# Editing a nanobody against an HMA domain-containing protein

The target is an HMA domain-containing protein from a Deltaproteobacteria bacterium, and the sequence shown may be one domain of it. The binder is a nanobody (VHH) of 118 residues.

Target sequence: MPRYLHGSRRNMRPIAIVPRPGHDIGIELHDAATCLRNAGIDAHNAASGRAFALIWVDDENVLNAVETLRIAGFQATALTETDVPH

Starting nanobody: QVQLVESGGGLVQPGGSLRLSCVASGFTSSTYVDNWFRQAPGKEREFVAGVSSVGGSTYYADSVKGRFTVSRDDAKNTVYLQMNSLKPEDTGVYYCKRQDPRTGTALWGQGTQVTVSS

Folding the sequences together gives this model.
Amino acid sequence: MPRYLHGSRRNMRPIAIVPRPGHDIGIELHDAATCLRNAGIDAHNAASGRAFALIWVDDENVLNAVETLRIAGFQATALTETDVPH
Amino acid sequence: QVQLVESGGGLVQPGGSLRLSCVASGFTSSTYVDNWFRQAPGKEREFVAGVSSVGGSTYYADSVKGRFTVSRDDAKNTVYLQMNSLKPEDTGVYYCKRQDPRTGTALWGQGTQVTVSS
């Protein structure tokens, strides 16, 4: 689990990607990151666990990233600070 | 032709409230994200809050969470920013931005001035 310092994350937020049924989480993360890149949305970091992956984007892009991913068929949700593992 | 027009800015005392409006006209897409930004003199523009047309999801910058509420009125094609417990640090020009997540196309309003001062 990455450690988050308040000041170092101020302008970035994680988007959670739940793998679609039958999809490998690593491929799902790669494809989601590719989708954001093709839409011109910068992704600053990524991590994956067993149940979901995380992609960090700037605050101003959070809703656009979520909607772009959902339109492409990904199960994406913006996380709040209370949702991010410590 | 498409446009976004902000209104509702003004001078308010610390602790006061204002409601900003962003009226959208000429848009044909029902899928969009509306974001509020603000810019104080000599500072970079910063994200404040946003709302999606799909599902009504909202997102807030940490500095305004709990004090500001973004909402939509579809019948009026208007996005609101309710600002409560205003602080001098909230002073700036507030802009609305609409973006189509399918194309990445975005439009900005011209802004409305908010001044929080005793």

Residues are numbered sequentially along each chain, without an antibody numbering scheme. All structures are computed, and the effects of edits come from interface scores rather than experiments.

The site is mostly helical, presenting the target's acidic D59, E60 and E67, polar N64 and T68, and nonpolar V62, L63 and I71, together with R13 from a strand. The nanobody meets it with all three CDR loops and part of its framework, where F37 and F47 rest against the target's E60.

Each mutant is built from and compared with the template, meaning the best design so far. Edits always refer to nanobody residues.

## S52Y/Y59L

Q: What happens when CDR2 gains a tyrosine at 52 and trades another for leucine at 59?

A: The mutant is far inferior by the score and has no reliable pose. In the template, S52 hydrogen-bonds to the target's E67. Y59 hydrogen-bonds to the target's R13 and D59 and lies against both, as well as V62 and L63. Leucine cannot make those bonds, and tyrosine may be too large at 52, so either edit could be responsible.

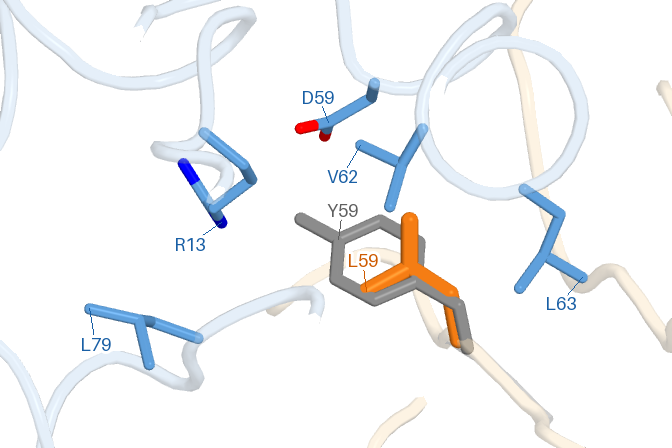
Y59L overlaid on the template's pose near the target's R13, D59, V62 and L63, with the old side chain gray, the new one orange and target residues blue. These views use one predicted model apiece and draw its polar contacts as dashes; some don't hold up in repeat predictions, and the text doesn't count them.

## S57Y/P101Y

Q: How do tyrosines fare at 57 in CDR2 and 101 in CDR3?

A: They are predicted to weaken binding greatly, and the complex cannot be modelled with confidence. S57 only grazes the target's L63 and R70, whereas P101 sits against E67 and I71, with its backbone hydrogen-bonded to T68. A large ring in place of the compact proline may crowd this helix, though the two edits cannot be separated.

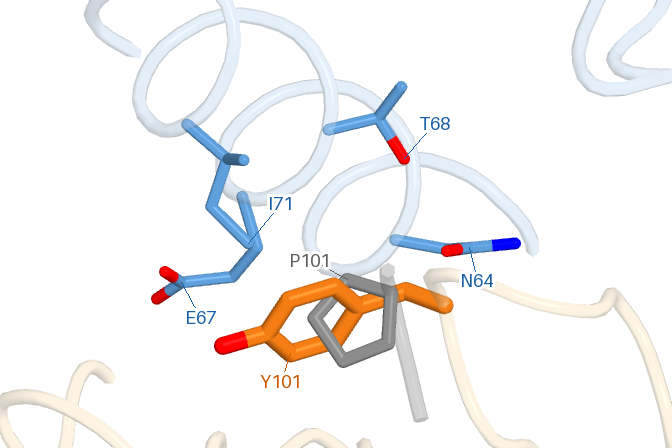
P101Y beside the target's N64, E67, T68 and I71.

## Q99F/P101V

Q: What do phenylalanine at 99 and valine at 101 do for CDR3?

A: This mutant is predicted to bind more tightly and becomes the template. Q99 hydrogen-bonds to the target's N64. F99 gives up that bond but stays against N64 and also reaches I41, in a target loop. The nanobody's N35 now bonds to N64 instead of the E60 backbone, while V101 touches E67 and T68 where proline touched E67 and I71.

A plausible reading is that the ring adds nonpolar contact while N35 supplies the polar partner N64 needs. This mutant alone cannot divide the credit between the edits.

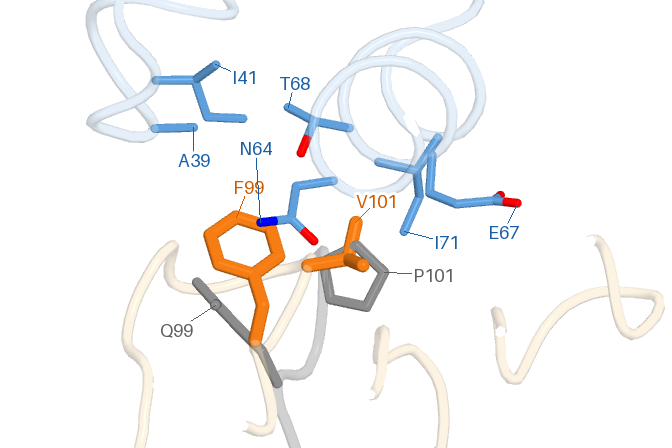
Q99F/P101V with the target's I41, N64, E67, T68 and I71.

## G56S/Y59D

Q: How does CDR2 respond to serine at 56 and aspartate at 59?

A: Binding is predicted to weaken, so the template stays. Position 56 has no lasting target contact with either side chain. The new aspartate forms a salt bridge with the target's R13 and still touches V62 and L63, but loses tyrosine's contacts with the target's D59. The nanobody's D62 also loses its own bridge to R13, although T31 gains contact with I71. One salt bridge seems merely to replace another, at the cost of the ring.

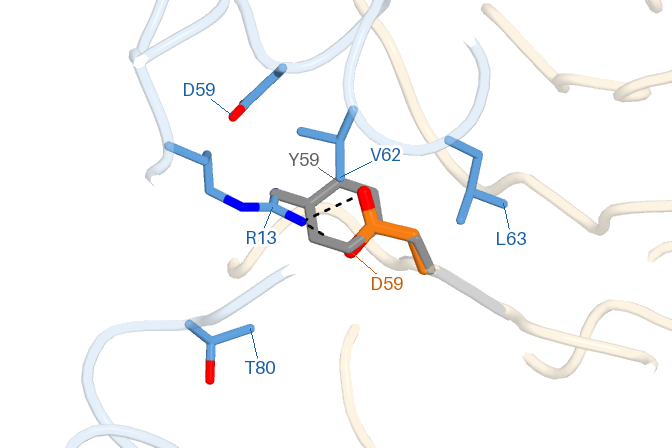
Y59D among the target's R13, D59, V62 and L63.

## S57G/V101I

Q: What follows from glycine at 57 in CDR2 and isoleucine at 101 in CDR3?

A: The pair is inferior by the score and is dropped. Position 57 brushes the target's L63 before and after. I101 keeps valine's contact with E67 and exchanges T68 for I71. That looks like a reasonable nonpolar match, so the contacts do not explain the loss.

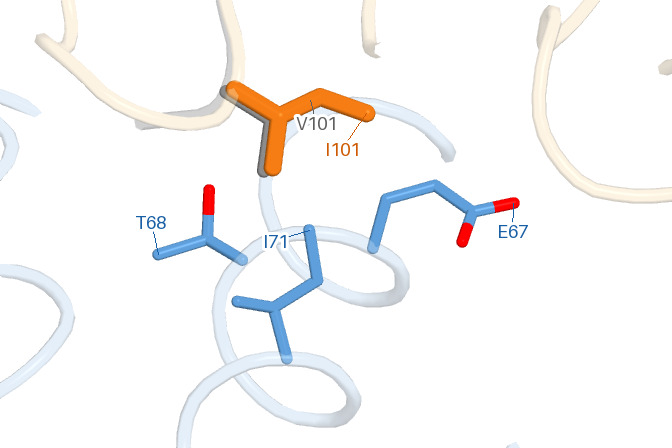
V101I next to the target's E67, T68 and I71.

## N35D/S52P

Q: What is the effect of aspartate at 35 in CDR1 with proline at 52 in CDR2?

A: The mutant is predicted to bind much more weakly, and its placement is uncertain. Both edits alter hydrogen-bonding residues: N35 pairs with the target's N64, and S52 with E67. Aspartate loses the amide's donor group and brings negative charge toward an acidic surface. Proline has no hydroxyl and constrains the backbone. Either change might disrupt the fit.

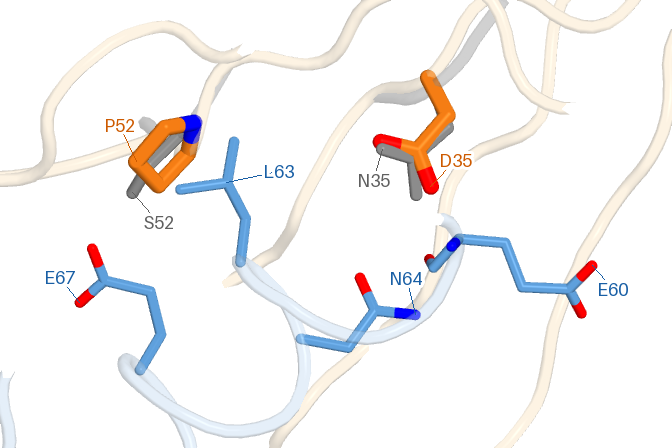
N35D/S52P overlaid on the template's pose, with the target's E60, L63, N64 and E67.

## V54I/Y59R

Q: How do isoleucine at 54 and arginine at 59 perform in CDR2?

A: By the score they are far inferior, with no dependable pose. V54 has only marginal contact with the target's E67, while Y59 is central to the interface. Arginine could in principle pair with the target's D59, but it would also bring positive charge near R13 and remove the ring lying on V62 and L63. That makes Y59R the likelier cause, though it is not tested alone.

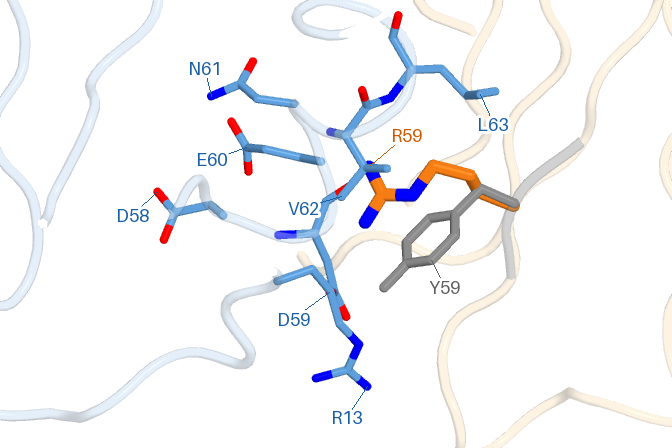
Y59R overlaid on the template's pose near the target's R13, D59, V62 and L63.

## G50L/R102F

Q: What comes of leucine at 50 in CDR2 and phenylalanine at 102 in CDR3?

A: A large weakening of binding is predicted, and no convincing complex emerges. In the template, G50 just reaches the target's L63 and R102 rests on I71. Both target residues are nonpolar, but a glycine close to the target may leave no room for a side chain. The phenylalanine's share in the result is unknown.

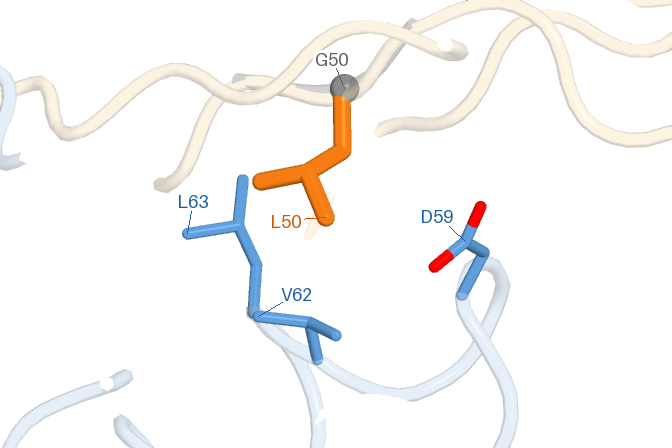
G50L overlaid on the template's pose beside the target's D59, V62 and L63.

## G55D/G104L

Q: What if two glycines become aspartate at 55 in CDR2 and leucine at 104 in CDR3?

A: Predicted binding is about the same, and the template is retained. G55 has no regular contact, whereas D55 forms a salt bridge with the target's R70 but also sits near the like-charged E67. L104 turns a glancing contact with the target's A39 into a firmer one, and the nanobody's V54 settles against E67. Repulsion may offset these gains, or contacts at the rim may simply count for little.

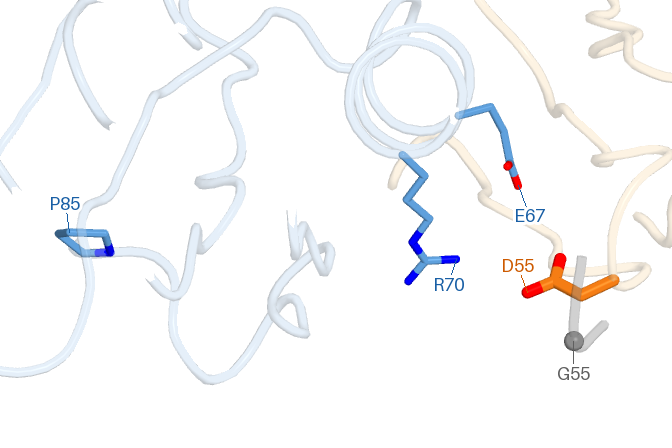
G55D with the target's E67, R70 and P85.

## V33L/G56E

Q: How does the nanobody take leucine at 33 in CDR1 and glutamate at 56 in CDR2?

A: It is predicted to bind far more weakly and has no trustworthy pose. V33 nestles against the target's L63, N64 and E67, where a longer side chain may not fit. G56 makes no consistent contact, but glutamate there could restrict the loop or add unfavorable charge near an acidic site.

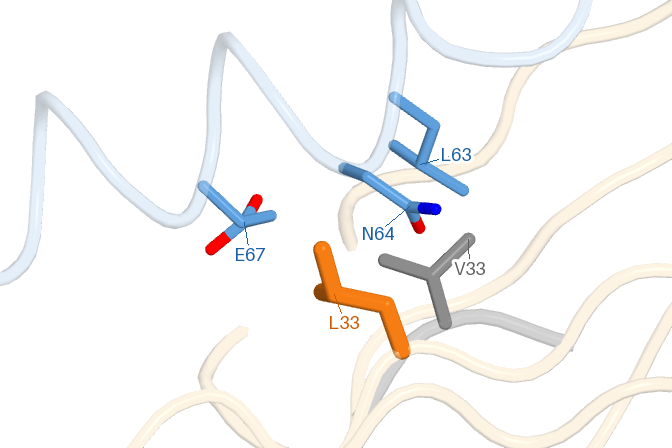
V33L against the target's L63, N64 and E67.

## N35D/F99V

Q: What happens when aspartate at 35 in CDR1 accompanies valine at 99 in CDR3?

A: The result is far inferior by the score, and the binding mode is unresolved. N35 and F99 both meet the target's N64, one by hydrogen bonding and the other by packing. Valine is probably too short to reach I41 as the ring does. N35D has now appeared in two large losses, which casts suspicion on it without isolating it.

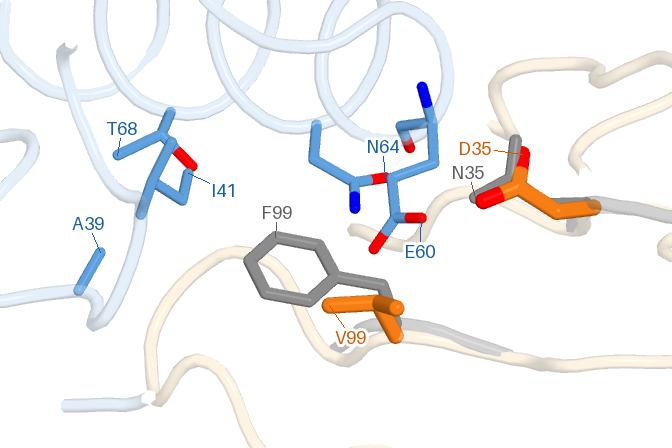
N35D/F99V overlaid on the template's pose, with the target's I41, E60 and N64.

## V101P/A106V

Q: What does CDR3 make of proline at 101 and valine at 106?

A: The edits are predicted to strengthen binding, and both enter the template. The restored P101 lies against the target's E67 and I71, where valine met E67 and T68. Position 106 has no persistent target contact as alanine or valine.

Isoleucine at 101 reached the same residues in a weaker-scoring mutant, so touching I71 is not a sufficient explanation. Proline may help by stiffening the loop, and V106 may act indirectly. Their contributions remain unseparated.

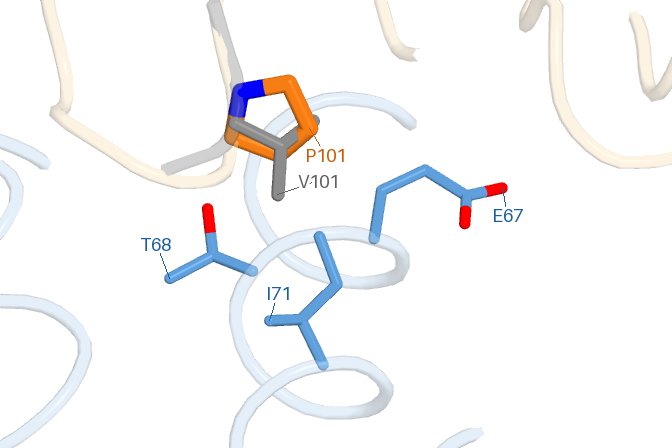
V101P beside the target's E67, T68 and I71.

## N35S/F99L

Q: How do serine at 35 in CDR1 and leucine at 99 in CDR3 compare with the template?

A: They are predicted to weaken binding sharply, leaving the pose in doubt. Serine remains polar but may be too short for N35's hydrogen bond to the target's N64. Leucine remains nonpolar but lacks the flat face that F99 lays against I41 and N64. Keeping the general chemical class at both positions is apparently not enough.

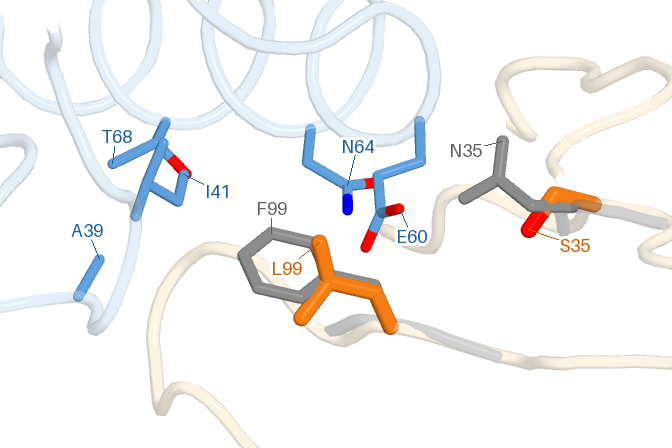
N35S/F99L overlaid on the template's pose, with the target's I41, E60 and N64.

## F99M/R102Q

Q: What is the outcome of methionine at 99 and glutamine at 102 in CDR3?

A: This mutant is predicted to bind much more weakly. M99 keeps contact with the target's N64 but loses I41. Q102 rests on the target's I71, which R102 only skims in this template. The lost I41 contact is a likely cause, although removing a positive charge near an acidic target could also matter.

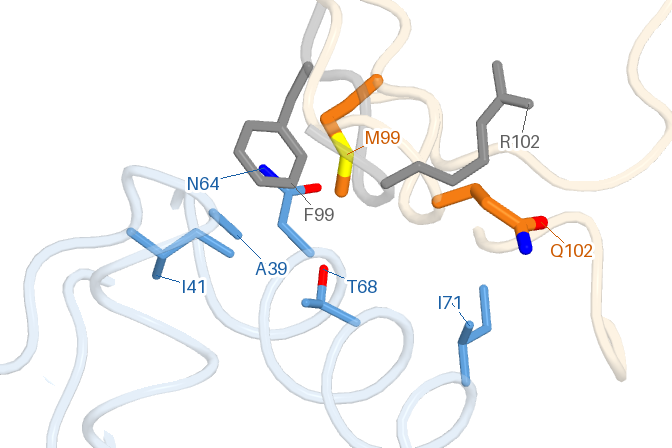
F99M/R102Q with the target's I41, N64, T68 and I71.

## S52R/S57I

Q: How does CDR2 fare with arginine at 52 and isoleucine at 57?

A: It is far inferior by the score. R52 replaces serine's hydrogen bond to the target's E67 with a salt bridge, but comes close to the positive R70. I57, like serine, scarcely reaches the target's L63, and the nanobody's T31 gains contact with E67. Arginine's bulk and the nearby like charge may outweigh the new ion pair.

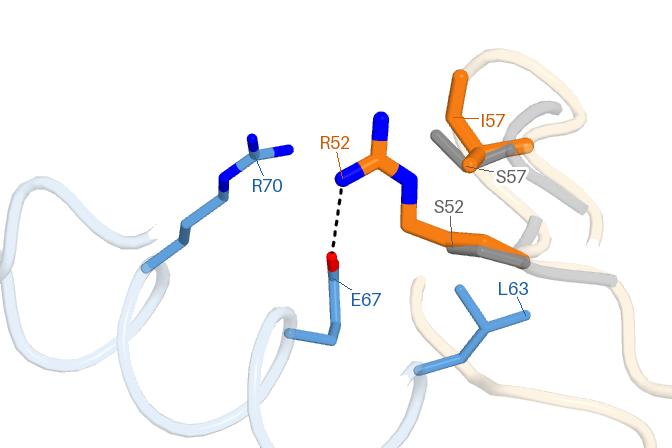
S52R/S57I near the target's L63, E67 and R70.

## S52F/S57W

Q: What do phenylalanine at 52 and tryptophan at 57 bring to CDR2?

A: Much weaker binding is predicted, with no well-defined pose. Phenylalanine removes the hydroxyl that bonds to the target's E67, and tryptophan puts a large ring where serine lightly touches L63. Every replacement of S52 has come with a large loss, suggesting a need for a small hydrogen-bond donor, though each was paired with another edit.

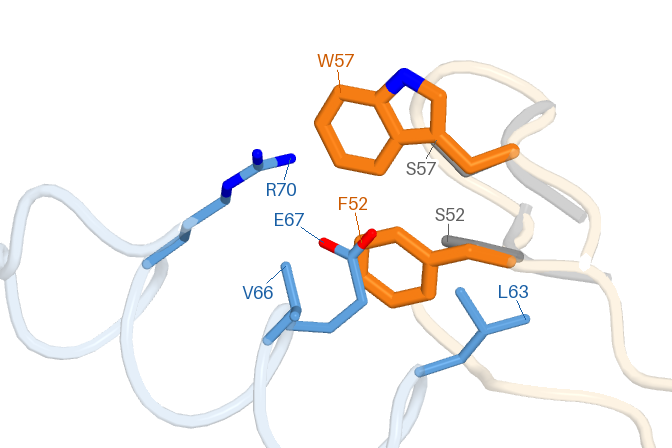
S52F/S57W overlaid on the template's pose, with the target's L63, V66, E67 and R70.

## T31I/F99H

Q: What results from isoleucine at 31 in CDR1 and histidine at 99 in CDR3?

A: The mutant is predicted to bind far more weakly. Position 31 stays at the fringe of the target's I71. H99 touches N64 but loses I41, as methionine did. New contacts from the nanobody's N35 to the E60 backbone and from V54 to E67 do not compensate. Histidine's smaller, more polar ring seems a poor substitute for phenylalanine, although T31I may contribute.

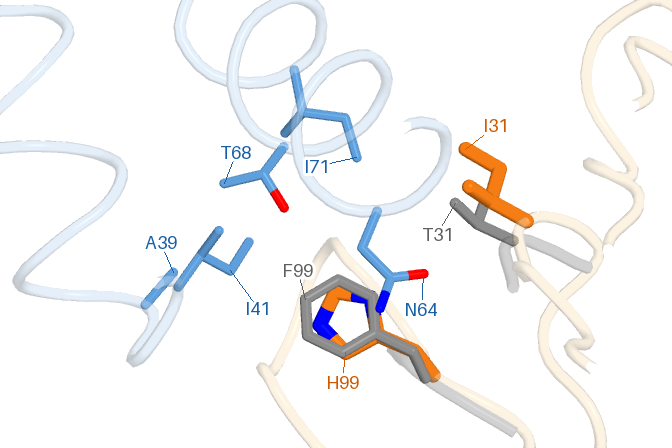
T31I/F99H with the target's I41, N64, T68 and I71.

## The final design

The best design carries Q99F/A106V, with position 101 back at its original proline. It is predicted to bind much more tightly than the start, and its interface is modelled with confidence.

Final nanobody: QVQLVESGGGLVQPGGSLRLSCVASGFTSSTYVDNWFRQAPGKEREFVAGVSSVGGSTYYADSVKGRFTVSRDDAKNTVYLQMNSLKPEDTGVYYCKRFDPRTGTVLWGQGTQVTVSS

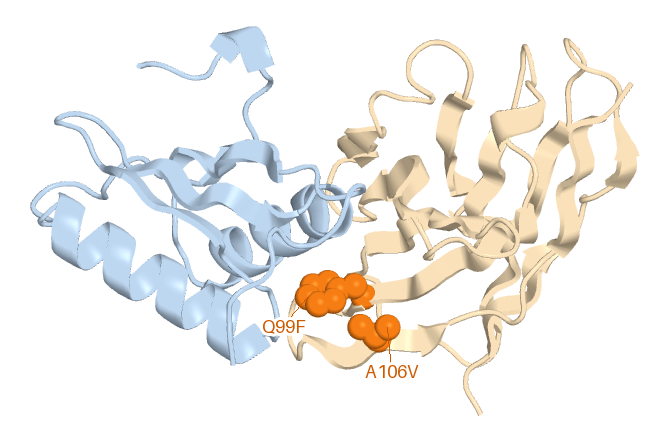
The whole final complex, with the target pale blue, the nanobody pale orange and the Q99F/A106V side chains as orange spheres.

## What this target wants from a binder

Because the edits came in pairs, these preferences are inferences. The predictions favor phenylalanine at nanobody position 99, spanning the target's I41 and N64, with N35 hydrogen-bonding to N64. Along the same helix they favor compact side chains: V33 against L63, N64 and E67, S52 bonding to E67, and P101 against E67 and I71. V106 belongs to the best design but has no evident interface role.

At the other end of the site, the predictions favor tyrosine at 59, whose ring covers the target's V62 and L63 while it hydrogen-bonds to R13 and D59. The framework supports it, with F37 on the target's E60, F47 on D59 and E60, and D62 paired with R13. The nanobody's D62 also lies near the target's E81, and its K65 near R13, but these like-charge pairings are untested.

The predictions argue against added bulk at 33, 50 and 52, against replacing N35 or Y59, and against smaller or more polar substitutes for F99. New charges also call for caution. The target places opposite charges close together, E67 by R70 and D59 by R13, and none of the mutants that gains a salt bridge is superior by the score.